Researcher: Which surface of the bacterial endoribonuclease YbeY does this minibinder cover?
Target: MKTDSSILQLFNESDEKVPLSRSKAESILKIISDKEGVSFSLVELVFVSEQEIVRINKEHLNRYYVTDIISFRYDDEPGSKGNDEIEGTLFCCAPRIIEQSAEFKEPVEREFQRIFIHGLLHLIGYEDSSDKEKEAMTELENKYLALAEANK
Starting binder: MPEEEKFLRYVLNNADNISGVEELMEELKKHSKHFPGYFTHRLSDIFEELKNTDDPEKRKKLIRRLKRAIKLYMKLWLQ

Predicted structure:
């Protein structure tokens, strides 16, 4: 294989302990890649603080609130198509995800996995702007969480 | 202008004719404490690949990735 570097690059730039292992994240990435029929060449998964996510949200999206995840997909030249060699960066707010897990009464590990899955689906091209899109996104998240749990 | 910002602007301005990659890697190391770890890692990887290839098409792709990485960083972390 020509590429020796990992497709998944995982960084914790937050002050929180992140309960998502490299091996679990790689398993999720493979499952989604196979089931969606896509190929990733780079996925940067960067966990950040609340202050950092607000700054990113303000500077890029002109939004001034804490969010759980912001995704950036890098497009290549015209003629590069969206299902091959997908590249993106996912900025995930670790303290917000921990807070969400408590709000939803979900295991913290599962909420981190859900947010990562959510980010990958966005990189592929799924949206969640409308109520119907949000429902479809939730169904896909639940599907991929179940598959990841079965493929221990 | 902070020295690490001058470095990024230098790299961006000279990306199409990039040379002296080993010196750039040394300069990146000097500034690494001022950058988020993911950014330092990404630049280091791109520089390492540039050092190890003579393929013009691969070099063009790496230079495009370098410019995109620096431009996004500047947008998000610098003004």

Modeller: Its third and fourth helices lie across a strand surface and a neighbouring helix. The target offers hydrophobic F11, V46, I56, F72, Y74 and F91, bordered by acidic E44, D76, E85 and E87. All structures and binding effects here are computed, not measured.

Researcher: Binder R65 forms a salt bridge with target E87, and L76 rests on target I56, F72 and F91. Is R65M with L76F a neutral change?

Modeller: No, it's predicted to be detrimental. No reliable pose emerges, so contacts can't explain it.

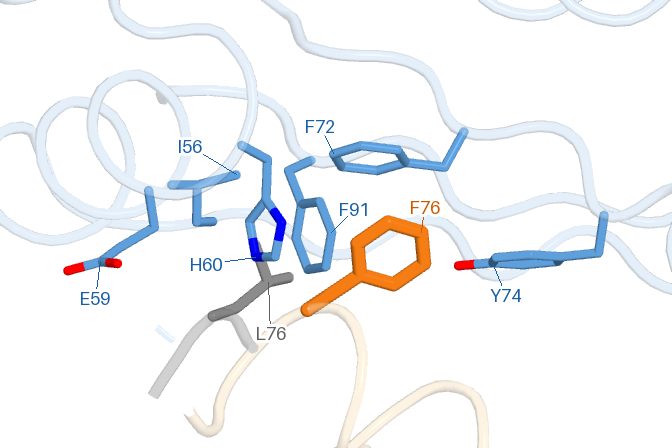
L76F near target I56, F72 and F91, with old side chains gray, new ones orange and target residues blue. Each close-up shows one of several predicted models, with close polar atoms joined by dashes; only those that persist from model to model count as bonds in the text.

Researcher: Y38 touches target F11, V46 and F91, and W77 touches target R55 and I56. Tell me whether Y38W with W77F affects binding.

Modeller: It doesn't appear to in the predictions. W38 keeps V46 and F91, while F77 keeps only R55. Opposing effects could be cancelling.

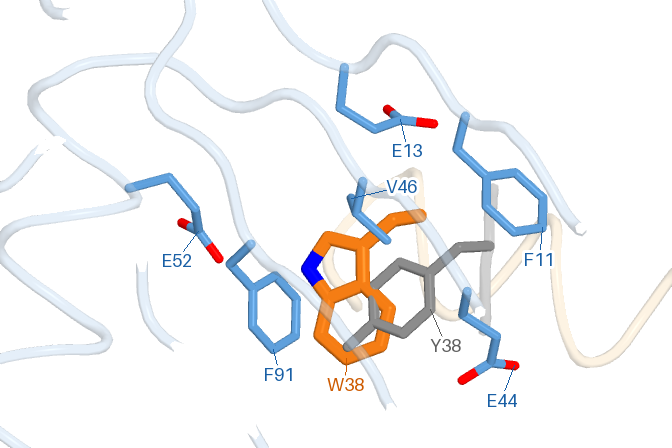
Y38W with target F11, V46 and F91.

Researcher: K61 pairs with target E85, and R64 grazes target E77. Does K61R with R64M represent an improvement?

Modeller: No, predicted binding is neither better nor worse. R61 has no stable partner and M64 leans on target D76, suggesting the E85 bridge is dispensable.

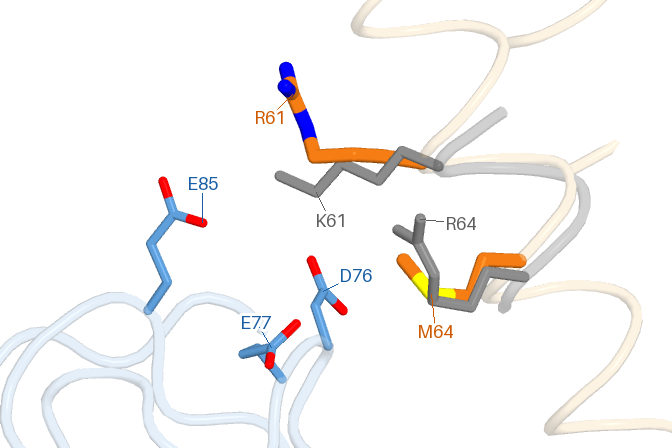
K61R and R64M with target D76, E77 and E85.

Researcher: Back at R65, by target E87, and L76, on the hydrophobic patch: is R65N with L76Y neutral?

Modeller: No, it's predicted to hurt, again without a dependable pose. Both mutants lacking R65 fare badly, but both also enlarge residue 76.

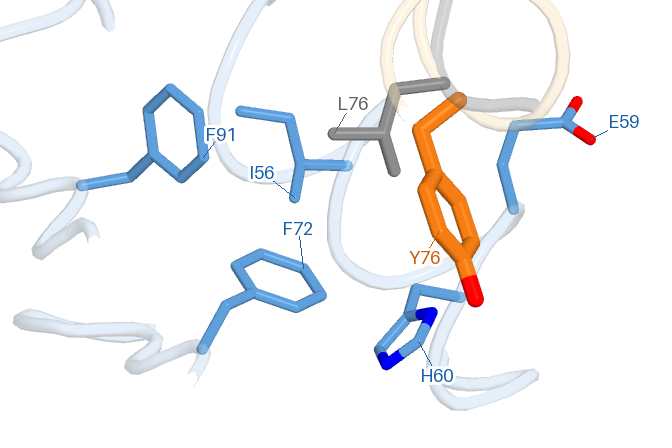
L76Y laid onto the earlier design's pose, near target I56, F72 and F91.

Researcher: Y38 lies on target F11, V46 and F91, while A69 has no regular contact. Does Y38W with A69R affect binding?

Modeller: It seems to: predicted binding improves greatly, making this the current lead. W38 adds packing on target E13, and R69 reaches target Y74 and bridges E44 and E87. Since Y38W brought no gain alongside W77F, I suspect the arginine between two acids, though neither mutation is isolated.

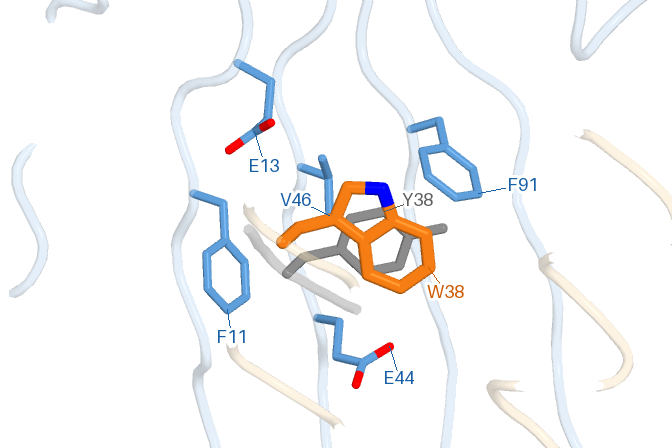
Y38W with target F11, E13, V46 and F91.

Researcher: W38 now covers target F11, E13, V46 and F91, and E49 sits near the like charge of target D4. Is W38F with E49R an improvement?

Modeller: No, a predicted regression. F38 stops packing on E13, R49 finds no partner, and binder R42 loses packing. The smaller ring may fill the site less well.

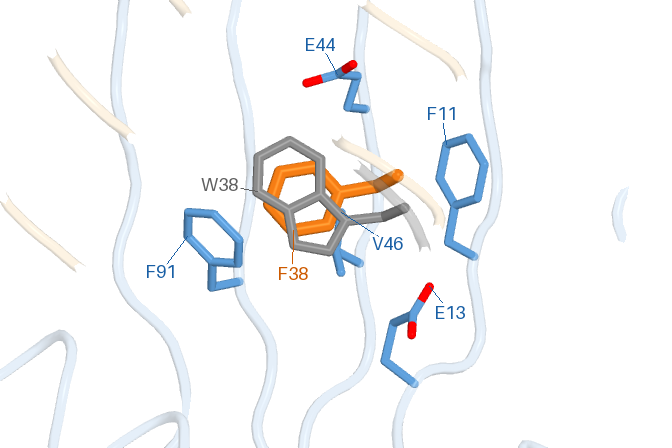
W38F with target F11, E13, V46 and F91.

Researcher: E49 is near target D4, and Q79 hydrogen-bonds to target E59. Is E49R with Q79N neutral?

Modeller: No, it's modelled as detrimental. The shorter N79 scarcely reaches E59, and binder W38 loses its backbone bond to target E13. R49 again gains nothing and may share the blame.

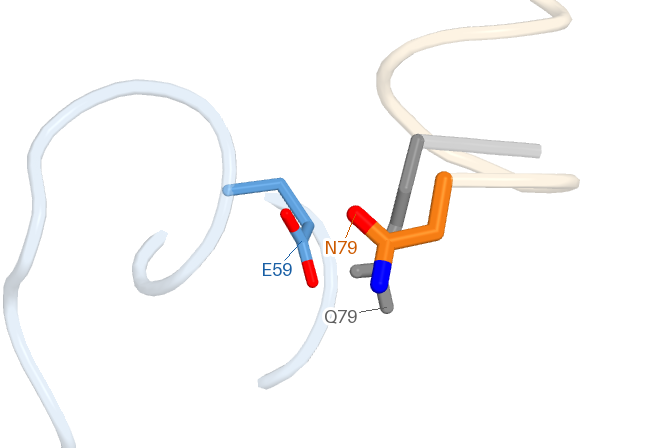
Q79N with target E59.

Researcher: H41 touches target F11, while R68 lies on target Y74 and bridges D76 and E87. Tell me whether H41Y with R68D affects binding.

Modeller: It seems to: predicted binding improves, and this becomes the current lead. Y41 keeps F11 and D68 keeps Y74. Tyrosine may cover F11 better, but contacts don't explain the gain, since two salt bridges give way to an acid near E87.

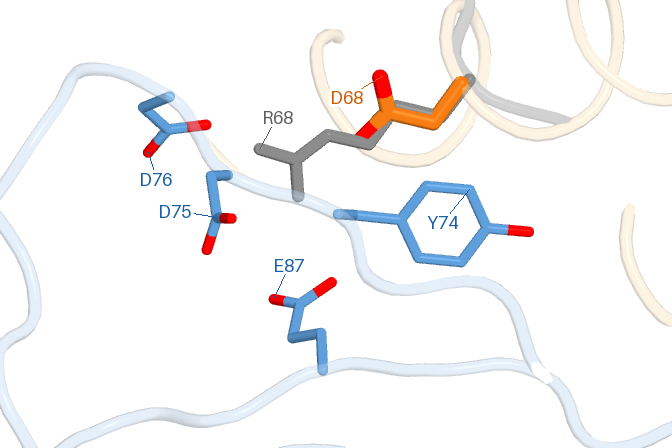
R68D with target Y74, D76 and E87.

Researcher: R42 rests on target F11 and bridges E44, and L72 sits against target F72 and F91. Is R42Q with L72V an improvement?

Modeller: No, a large predicted regression. Q42 hydrogen-bonds to E44 but leaves F11, and V72 touches only target Y74. Lost hydrophobic packing is a plausible cause.

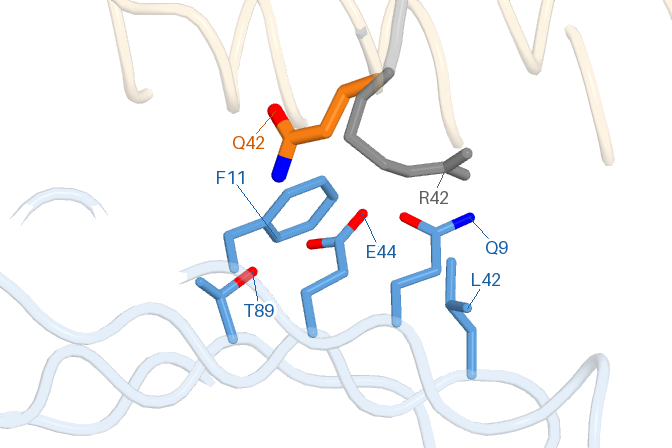
R42Q with target F11 and E44.

Researcher: R64 bridges target D76, and L76 contacts target I56, E59 and F72. Is R64V with L76F neutral?

Modeller: Yes, neutral as modelled. V64 gives up the bridge, and F76 adds target H60. Phenylalanine is tolerated here, which points toward R65M in its earlier pairing, although the background differs.

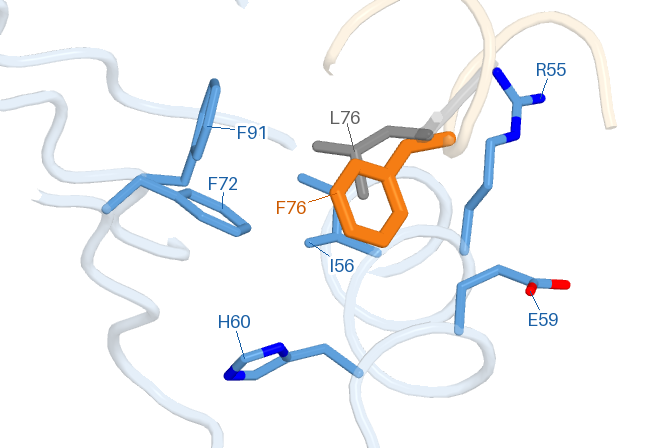
L76F with target I56, E59, H60 and F72.

Researcher: Y41 touches target F11, and L72 touches target F72 and F91. Does Y41F with L72F affect binding?

Modeller: It seems to: predicted binding weakens sharply. F41 keeps F11 and adds target Q9, but the new ring at 72 loses target F72. With valine also in a poor mutant, this site may need leucine's shape.

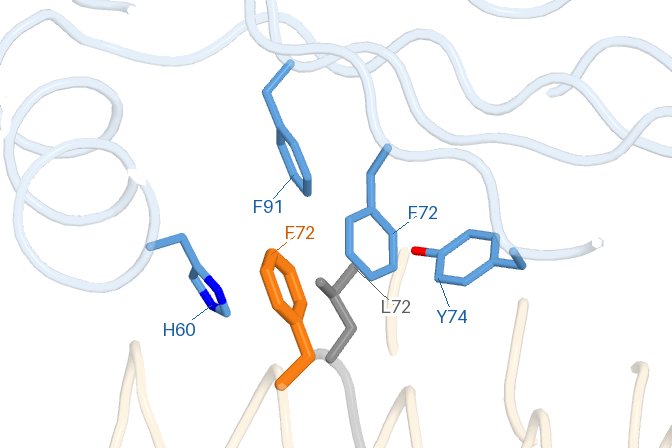
L72F with target F72, Y74 and F91.

Researcher: D68 lies on target Y74 near E87, and Q79 rests on target E59. Does D68F with Q79N represent an improvement?

Modeller: No, a large predicted regression. F68 keeps Y74 and N79 hydrogen-bonds to E59, yet binder R42 loses target F11 and E44. The local contacts offer no explanation, though Q79N has now accompanied a loss twice.

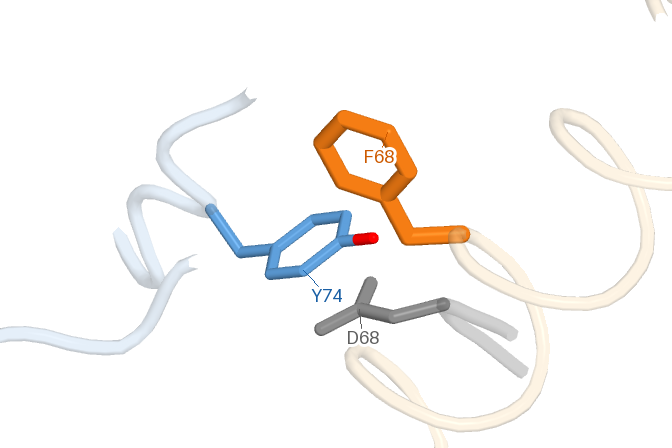
D68F with target Y74.

Researcher: P36 only brushes target E13, while R42 contacts target F11 and bridges E44. Is P36R with R42V neutral?

Modeller: No, it's predicted to be beneficial, and it becomes the current lead. R36 bridges target E52, despite R55 nearby, and V42 packs on F11 and E44. Binder D45 also gains a hydrogen bond to target Q9. Position 42 may need packing more than charge, but the credit can't be divided.

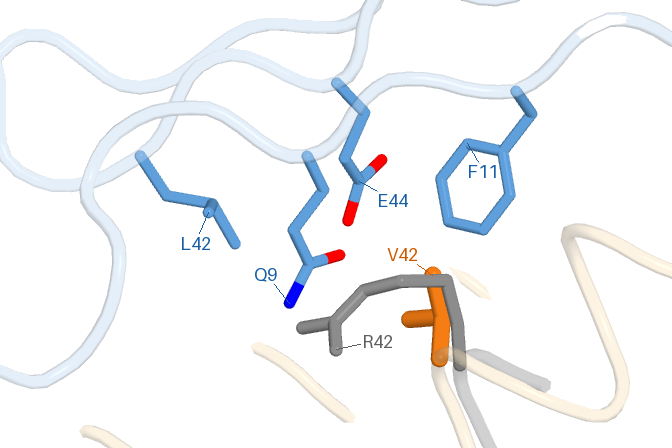
R42V with target F11 and E44.

Researcher: V42 sits on target F11 and E44. L76 touches target I56, E59, H60 and F72, with a backbone bond to R55. Tell me whether V42H with L76H affects binding.

Modeller: It seems to: computed binding weakens greatly. H42 adds hydrogen bonds to target Q9 and E44, but H76 retains only I56 and F72. A polar ring probably suits that hydrophobic patch poorly.

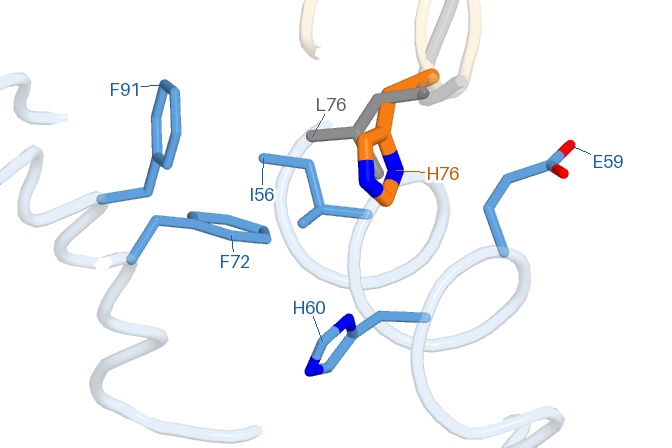
L76H with target I56, E59, H60 and F72.

Researcher: With D68 on target Y74 and L76 on that same patch, is D68I with L76I an improvement?

Modeller: No, predicted binding is about the same, so neither is kept. I68 stays on Y74, and I76 packs on target R55, I56 and E59. Relief from the charge near target E87 might offset the lost packing.

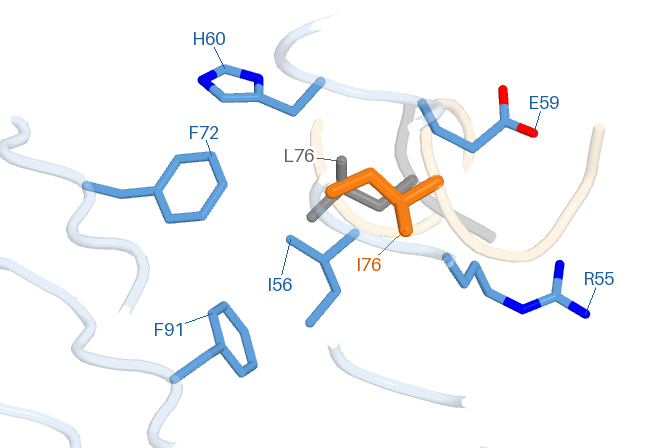
L76I with target R55, I56, E59 and F72.

Researcher: R64 leans on target D76, and D68 on target Y74. Is R64K with D68S neutral?

Modeller: Yes, neutral in the predictions, so the current lead stays. K64 bridges D76 and S68 keeps Y74, suggesting that both positions are permissive.

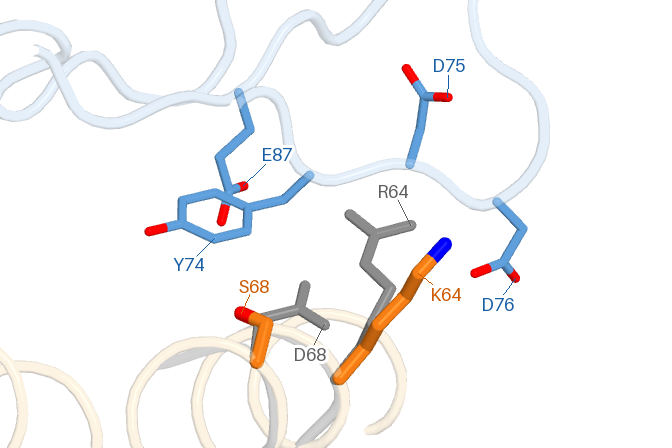
R64K and D68S with target Y74, D76 and E87.

Researcher: Which design is best overall, and what does this target want?

Modeller: The best carries P36R, Y38W, H41Y, R42V, R68D and A69R. It is predicted to bind far better than the start, with a confidently modelled interface.
Final binder: MPEEEKFLRYVLNNADNISGVEELMEELKKHSKHFRGWFTYVLSDIFEELKNTDDPEKRKKLIRRLKDRIKLYMKLWLQ

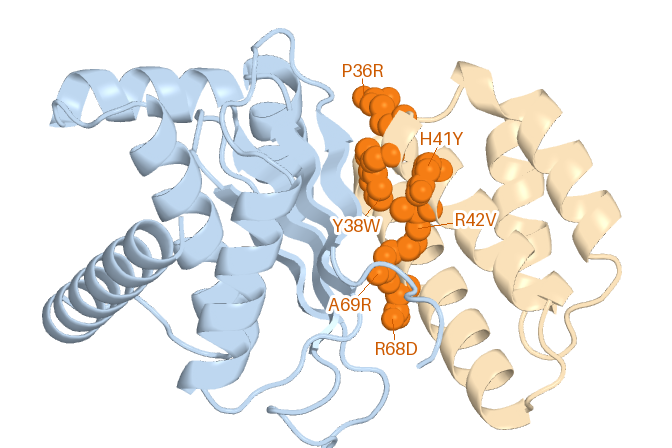
The final complex, with the target pale blue, the binder pale orange and side chains that differ from the start as orange spheres.

Modeller: The predictions favor a hydrophobic centre with well-placed charges around it, though paired mutations leave individual roles inferred. On the binder, that means a large aromatic at 38 over target F11, V46 and F91, with Y41 and V42 also covering F11. Leucine at 72 meets target F72 and F91, while a nonpolar residue at 76 and W77 cover target I56. Arginines at 65 and 69 meet target E87, with R69 also reaching E44, and R36 pairs with target E52.

Salt bridges from 61, 64 and 68 look optional. The predictions argue against replacing R65 or L72, putting polar rings at 76, and using E49R or Q79N. Glutamine and histidine at 42 also appear only in poor mutants, so extra hydrogen bonds seem a weak substitute for close packing.